Client: Which surface of the target does my binder cover? The target is a DUF5666 domain-containing protein from candidate phyla bacteria, and the binder is a nanobody, numbered sequentially.

Target: MTNTDKWEKVEMAPTWDFEESSEMIGTFIITEDKVGPNESKMHTFDVEGSIFGVWGNTVLDDRLKQVQPGDKAKIVYVGLEKSEKSGREYKNFEVYRSKKIGKSDES

Starting nanobody: EVQLVESGGGQVETGGSLRLSCQASGSISRFSVMAWFRQRPGKEREFVATIDTKDGLQTYGSSVKGRFTISRDNAKSTVYLQMNSLKPEDTAVYYCYAIRRLRDSWGQGTQVTVSS

In silico complex, binder last:
Amino acid sequence: MTNTDKWEKVEMAPTWDFEESSEMIGTFIITEDKVGPNESKMHTFDVEGSIFGVWGNTVLDDRLKQVQPGDKAKIVYVGLEKSEKSGREYKNFEVYRSKKIGKSDES
Amino acid sequence: EVQLVESGGGQVETGGSLRLSCQASGSISRFSVMAWFRQRPGKEREFVATIDTKDGLQTYGSSVKGRFTISRDNAKSTVYLQMNSLKPEDTAVYYCYAIRRLRDSWGQGTQVTVSS
């Protein structure tokens, strides 16, 4: 029996696992809408030369609005919380944008 | 799957200029962003510049801002990196990069060597 199919590995950038590492520091590249079966946002970052996606949720999407492409940002997963309105659990995050005080990385 | 092919690398003296090209095998407007990265000897790959394919917004790494310019030509499916005022620390392999929805493509890289 011969297998005549040719297969090419589909390569995708990984997503950041906040359960494994609760803090991500990276340079923001792009936000894309309506990604995946839940039509979530995908926020893509360069983390020290490696590309990672970060799945959005309502909280994270809102906090990332103040981060522009090329900004260095820190995202900290702070845990699961319950919405008072819906009673559903959601992942809560803190987002920090690099203040370029004492750095000469601007031109 | 889209192939990216860089060209325009080479040797140049400190203070010189070089223009890199990245030709995509399909329309670049299908990506969310196209970018340049570089890998200096013994270092991790690092961000150089991006161009948002929707609105043309450009961003730059701090070490190249003001010296490098990213641009595009949609008709030629090509992205450019104009590198001016080159320094020895700009010596690296430069990679073209494109992504949409975690599906990304890297070029093979083109060597840029800046001599003192």
């Amino acid at each position: 029996m011969t297998n005549t199919d040719k297969w090419e590995k589909v390569e995708m950038a990984p997503t950041w696992d906040f359960e494994e590492s609760s803090e991500m520091i990276g340079t923001f590249i792009i936000t894309e809408d309506k990604v995946g079966p839940n039509e979530s946002k995908m926020h893509t970052f360069d983390v020290e030369g490696s590309i990672f996606g970060v799945w959005g949720n309502t909280v994270l999407d809102d906090r990332l609005k103040q981060v522009q492409p090329g900004d260095k940002a820190k995202i900290v997963y702070v845990g699961l919380e319950k919405s008072e309105k819906s009673g559903r659990e959601y992942k809560n995050f803190e987002v920090y944008r690099s203040k370029k005080i004492g750095k000469s990385d601007e031109s | 799957e889209v192939q990216l092919v860089e060209s325009g690398g080479g040797q140049v003296e400190t203070g010189g200029s070089l223009r890199l090209s990245c030709q995509a095998s399909g329309s670049i407007s299908r990506f969310s962003v196209m970018a340049w990265f570089r890998q200096r000897p013994g270092k991790e790959r690092e961000f150089v510049a991006t161009i948002d394919t929707k609105d043309g917004l450009q961003t730059y790494g701090s070490s190249v801002k003001g010296r490098f310019t990213i641009s595009r030509d949609n008709a030629k499916s090509t992205v450019y990196l104009q590198m001016n005022s080159l320094k020895p620390e700009d010596t690296a392999v430069y990679y073209c990069y494109a992504i949409r929805r975690l599906r990304d493509s890297w070029g093979q890289g083109t060597q840029v060597t800046v001599s003192s």

Consultant: It covers several strands and their neighboring loops. On the target, I29, I30 and E32 meet CDR1, D46 and I51 meet the framework, and M12, A13, V35 and M42 meet CDR3. Every structure and binding outcome here comes from a prediction model, not from measurement.

Client: The first design combines L57K and D104Q. What happens?

Consultant: L57, in CDR2, has no steady contact, and D104, in CDR3, only grazes target E11 and A13. The design scores above the start and becomes the current lead. Q104 hydrogen bonds to target E11, pairs backbones with it, and packs along E11 to A13, while K57 merely brushes target Q68 and P69. Removing a negative charge beside a glutamate plausibly helps, though neither mutation is isolated.

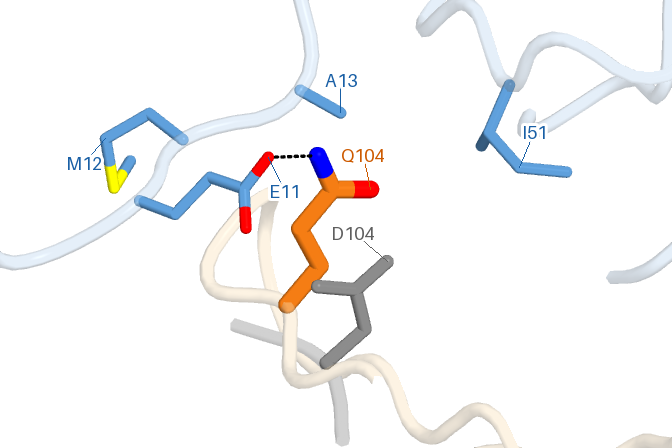
D104Q beside target E11, M12 and A13, with the old side chain gray, the new one orange and target residues blue. These views use one predicted model apiece and draw its polar contacts as dashes; only those that persist from model to model count as bonds in the text.

Client: What about S32D with Y97R?

Consultant: S32, in CDR1, hydrogen bonds to target E32, and Y97, in CDR3, rests on target I51. This scores far below the current lead, and the model finds no reliable placement. Aspartate may repel the glutamate, and arginine may be a poor partner for isoleucine.

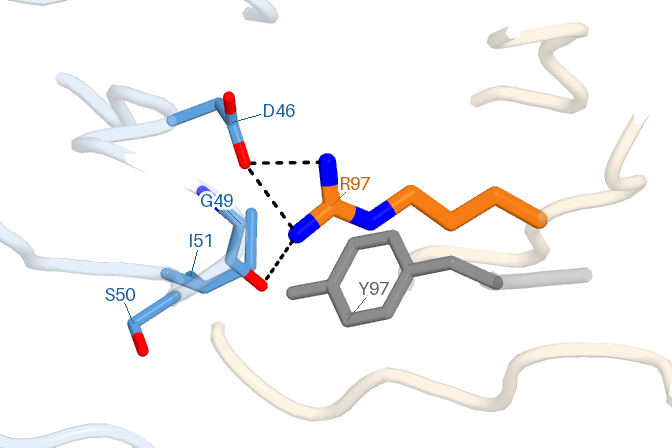
Y97R near target D46, G49 and I51.

Client: And S32H with G56Q?

Consultant: S32 has that bond to target E32, while G56, in CDR2, makes no lasting contact. The result is a large predicted loss. H32 keeps the bond and Q56 stays clear. Binder V33 loses target I29 and R101 loses its bond to target D33, but other packing appears, so the contacts hardly explain a drop this size.

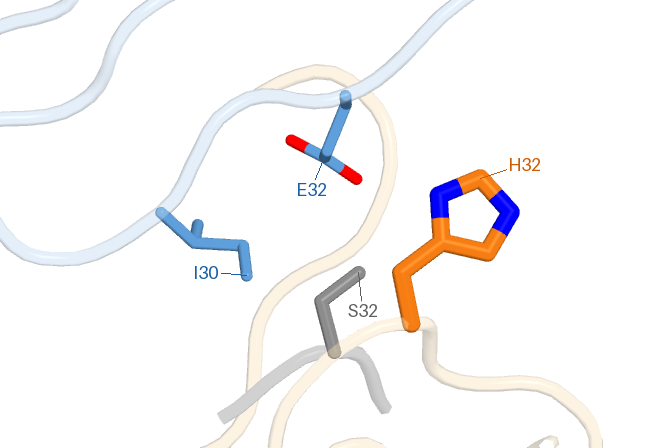
S32H with target I30 and E32.

Client: How does Y97R fare alongside L102G?

Consultant: Y97 covers target I51. L102, in CDR3, pairs backbones with target A13 and packs against T15 and M42. The pair scores far below the current lead, with no trustworthy complex. Glycine removes a hydrophobic side chain and may loosen the loop, but Y97R also appears in an earlier large loss.

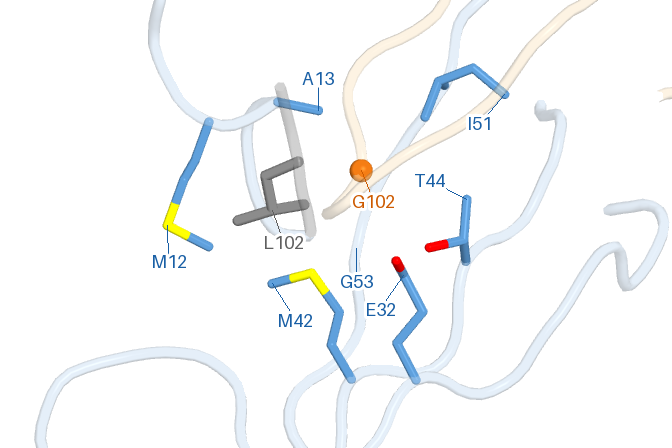
L102G near target M12, A13 and M42.

Client: Suppose we take S32P and L102I?

Consultant: These replace the serine bonded to target E32 and the leucine against target T15 and M42. Predicted binding falls sharply, and the pose is uncertain. Proline cannot donate a hydrogen bond, and isoleucine branches closer to the backbone than leucine, so either could spoil the fit.

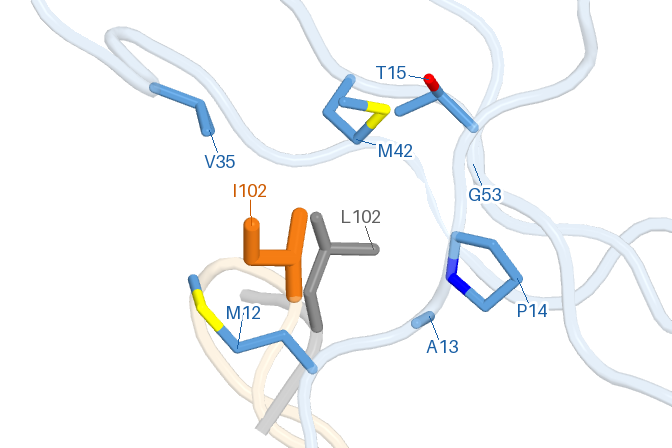
L102I among target A13, T15 and M42.

Client: What do D52T and I99T do?

Consultant: D52, in CDR2, skims target I30, and I99, in CDR3, skims target A13, T44 and I51. The design scores below the current lead. T52 still skims I30, T99 only brushes target E32, and the nanobody shifts, losing contacts with target I29 and D33. Threonine may be too short to fill the space at 99.

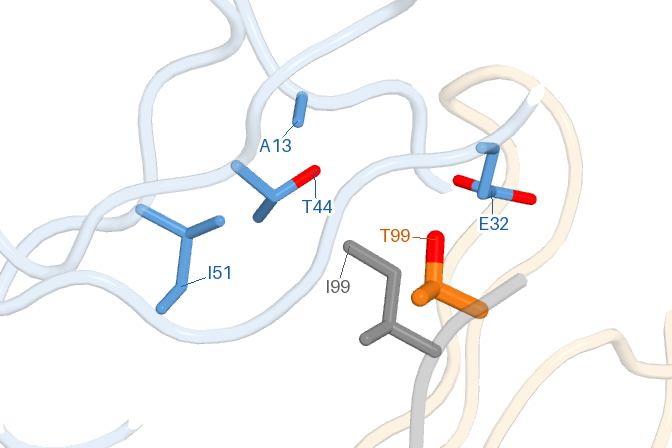
I99T near target E32, T44 and I51.

Client: Then K57T with I99L?

Consultant: Both old residues touch lightly, K57 at target Q68 and P69, and I99 around target T44. The design scores about level with the current lead, which stays. T57 has no steady partner, while L99 settles against T44. Either both changes matter little or they offset each other.

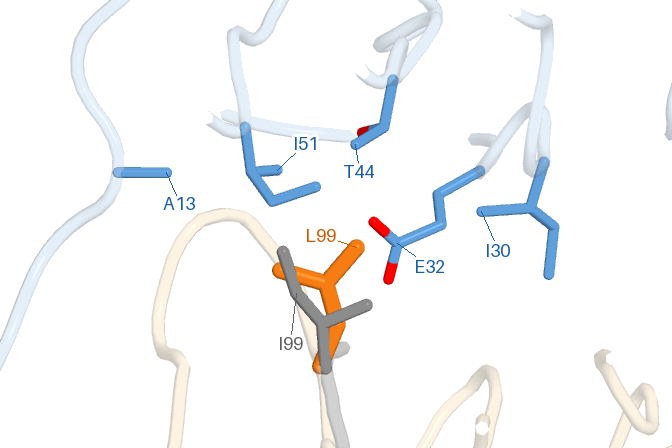
I99L beside target A13, T44 and I51.

Client: How about two phenylalanines, I99F and L102F?

Consultant: I99 sits loosely by target T44 and I51, whereas L102 packs against target T15 and M42. There is a large predicted loss, with no dependable binding geometry. Two rigid rings this close together may crowd the interface, though their effects cannot be separated.

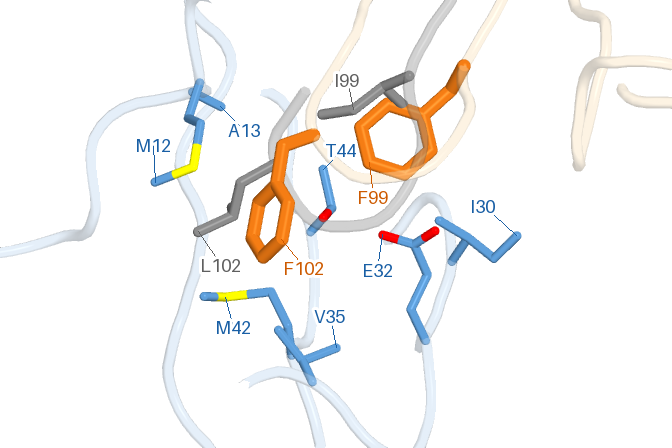
I99F and L102F near target A13, M42 and T44.

Client: What comes of V33I and R103Y?

Consultant: V33, in CDR1, lies on target I29 and I30, and R103, in CDR3, lies on target V10 and M12. Together the mutations score below the current lead. Both new residues keep those partners, and binder L102 adds packing on M12, so the contacts leave the loss unexplained.

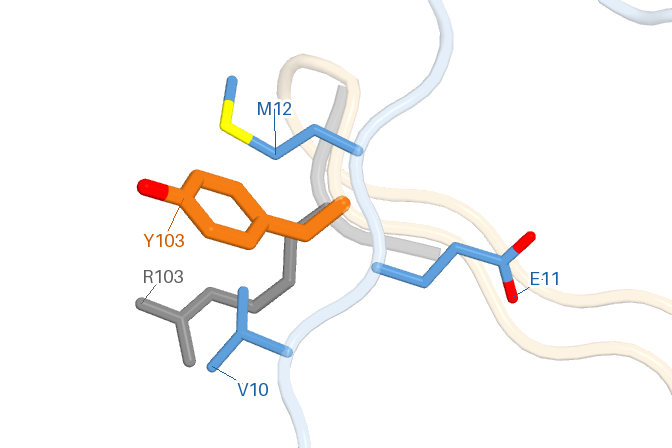
R103Y beside target V10, E11 and M12.

Client: And L102H with Q104R?

Consultant: L102 and Q104 hold the target's loop from E11 to T15, each through backbone pairing and packing. The predicted loss is large, and no convincing pose emerges. Histidine may be too polar against target M42, or arginine may disturb the pairing despite its favorable charge near target E11.

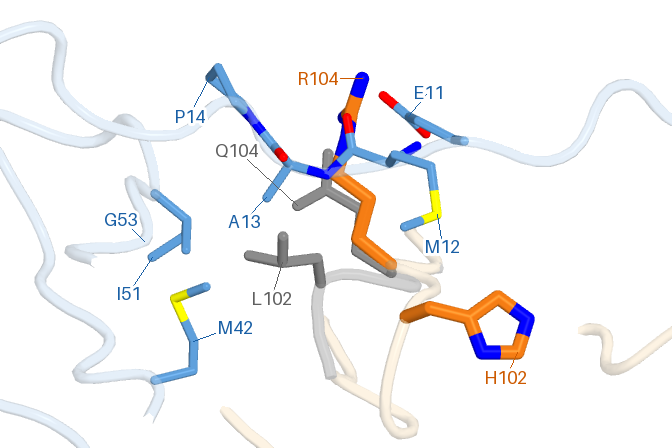
L102H and Q104R overlaid on the earlier design's pose, near target E11, A13 and M42.

Client: What happens with I99Y and R101Q?

Consultant: I99 makes only glancing contacts. R101, in CDR3, bonds through its backbone to target E32, reaches the backbones of target D33 and K34, and packs on V35. This is a predicted gain, and the design becomes the current lead.

Y99 hydrogen bonds to target T44 and packs on T44 and I51. Q101 gives up the bonds to D33 and K34 but keeps its backbone bond and packs on E32 and V35. Tyrosine probably suits this spot by offering a ring to the isoleucine and a hydroxyl to the threonine, although the credit belongs to the pair.

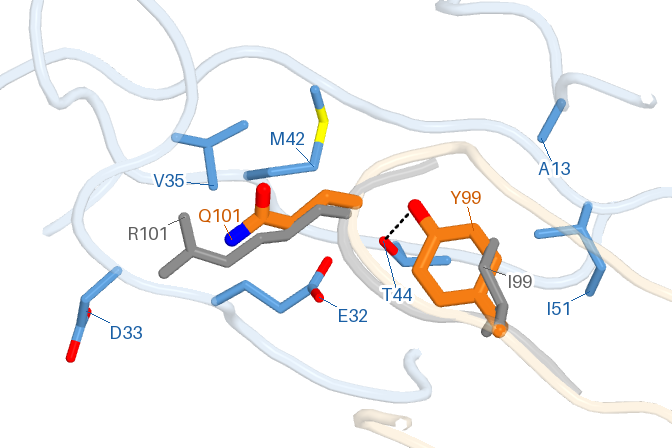
I99Y and R101Q with target E32, V35, T44 and I51.

Client: From there, what about Y99K and R100K?

Consultant: Y99 engages target T44 and I51, and its neighbor R100 just brushes target E32. The design scores far below the current lead. K100 still brushes E32, and K99 keeps the tyrosine's partners and even forms a salt bridge with E32. However, binder L102 trades its packing on target A13 and T15 for V35 and W55, a rearrangement that may cost more than the salt bridge returns.

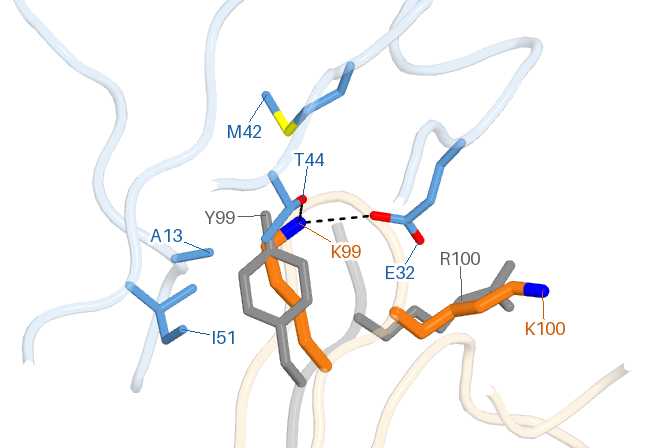
Y99K and R100K near target E32, T44 and I51.

Client: How do L102S and R103L compare?

Consultant: L102 sits against target A13, T15 and M42, and R103 against target M12. They bring a large predicted loss, and the model cannot place the binder with confidence. A small, polar serine would likely leave the leucine's hydrophobic spot unfilled.

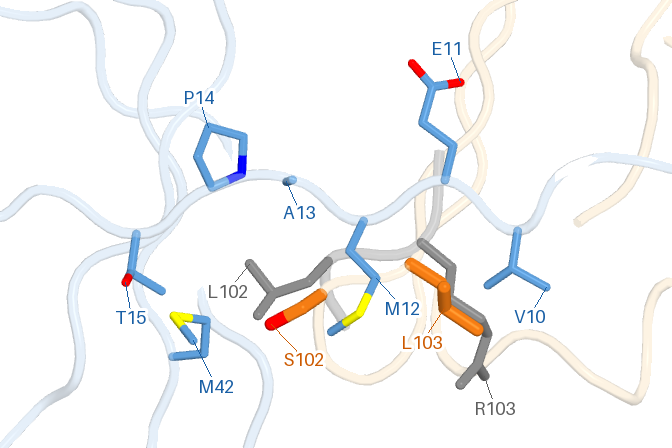
L102S and R103L near target M12, A13, T15 and M42.

Client: And Y99L with R103V?

Consultant: Y99 bonds to target T44 and covers I51, while R103 leans on target M12. This one scores below the current lead. V103 still meets M12, but L99 retains only packing on T44. Losing the hydrogen bond and the reach to I51 is a plausible cause.

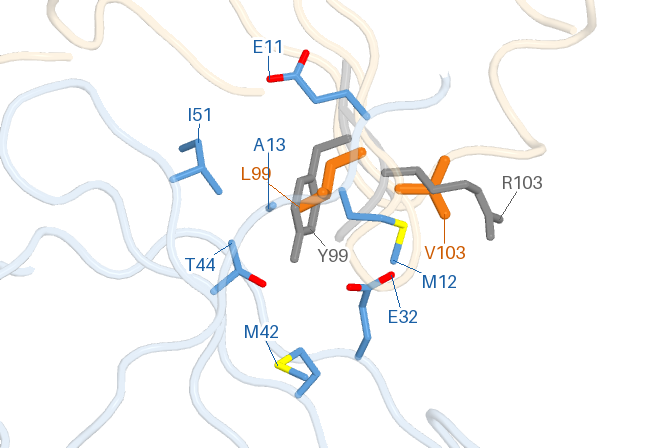
Y99L and R103V with target M12, T44 and I51.

Client: What of Y99F and R103Q?

Consultant: The same residues change, Y99 over target T44 and I51 and R103 over target M12. The outcome is a large predicted loss. F99 packs on target E32 and T44, without the hydrogen bond or I51. Q103 keeps M12, though binder Q104 loses it. The hydroxyl may position the ring, but R103Q could contribute too.

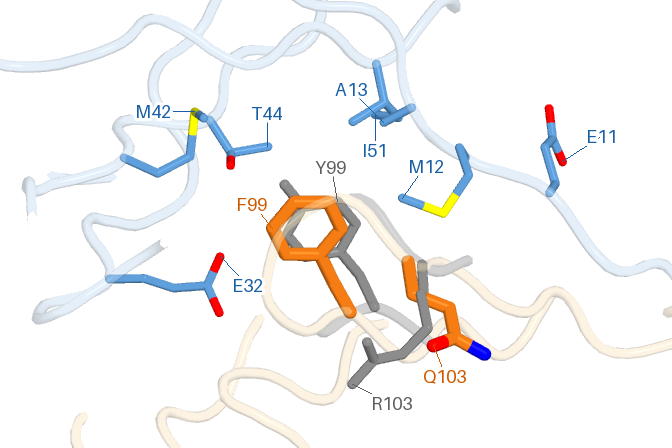
Y99F and R103Q beside target M12, E32 and T44.

Client: How does Y97L do with R103L?

Consultant: Y97 packs on target I51, and R103 on target M12. The prediction is essentially unchanged, so the current lead stands. Each leucine keeps its predecessor's partner, suggesting that nonpolar packing can suffice here. It also points to L102S as the likelier cause of the earlier loss with R103L.

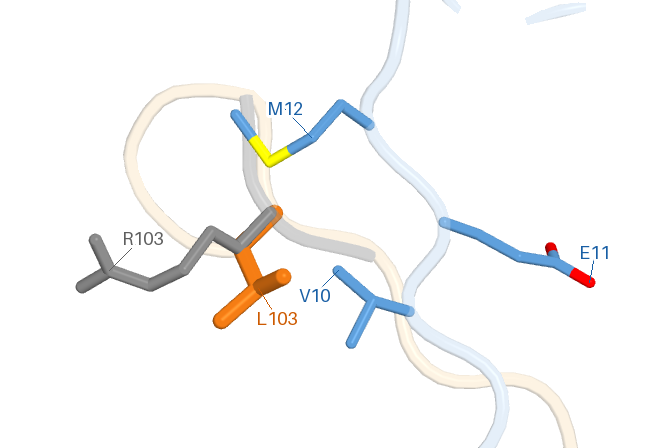
R103L next to target V10, E11 and M12.

Client: And S32A with Y99R?

Consultant: S32 hydrogen bonds to target E32, and Y99 to target T44. The design scores far below the current lead. A32 and R99 keep the packing but neither bond. Binder L102 leaves target A13 and T15 for W55, much as it does with K99, and R103 loses target M12. A long, positive side chain at 99 may displace CDR3.

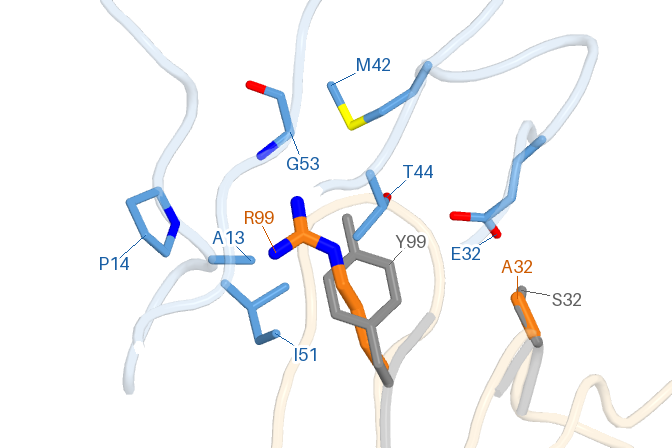
S32A and Y99R near target E32, T44 and I51.

Client: Which design is best overall?

Consultant: The one carrying L57K, I99Y, R101Q and D104Q. It scores far above the start, with a moderately confident predicted interface.

Final nanobody: EVQLVESGGGQVETGGSLRLSCQASGSISRFSVMAWFRQRPGKEREFVATIDTKDGKQTYGSSVKGRFTISRDNAKSTVYLQMNSLKPEDTAVYYCYAYRQLRQSWGQGTQVTVSS

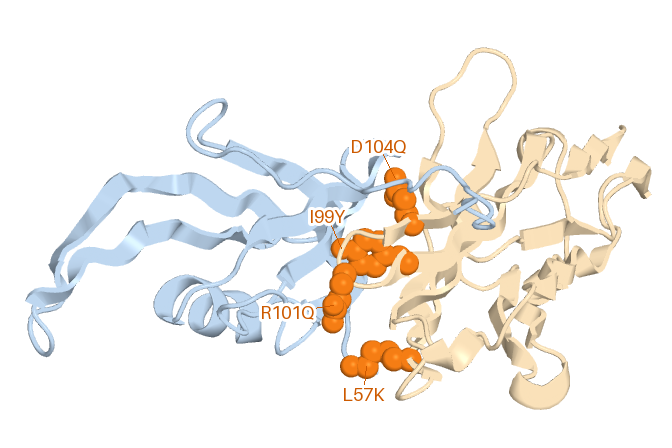
The whole final complex, with the target pale blue, the binder pale orange and side chains that differ from the start as orange spheres.

Client: So what does this target want from a binder?

Consultant: The predictions favor a CDR3 that pairs backbones with target E11 and A13, using leucine at 102 against T15 and M42 and neutral glutamine at 104. They favor tyrosine at 99, spanning target T44 and I51, together with glutamine at 101 against target E32 and V35. Binder S32 supplies a small hydrogen bond donor for target E32, while V33, F37 and Y97 cover the target's isoleucines. Leucine appears tolerated at 97 and 103, and 57 seems less important.

They disfavor replacing S32 or L102, putting arginine at 97, and exchanging Y99 for a positive residue or one that cannot bond to target T44. Since every mutation comes paired with another, these preferences remain inferences.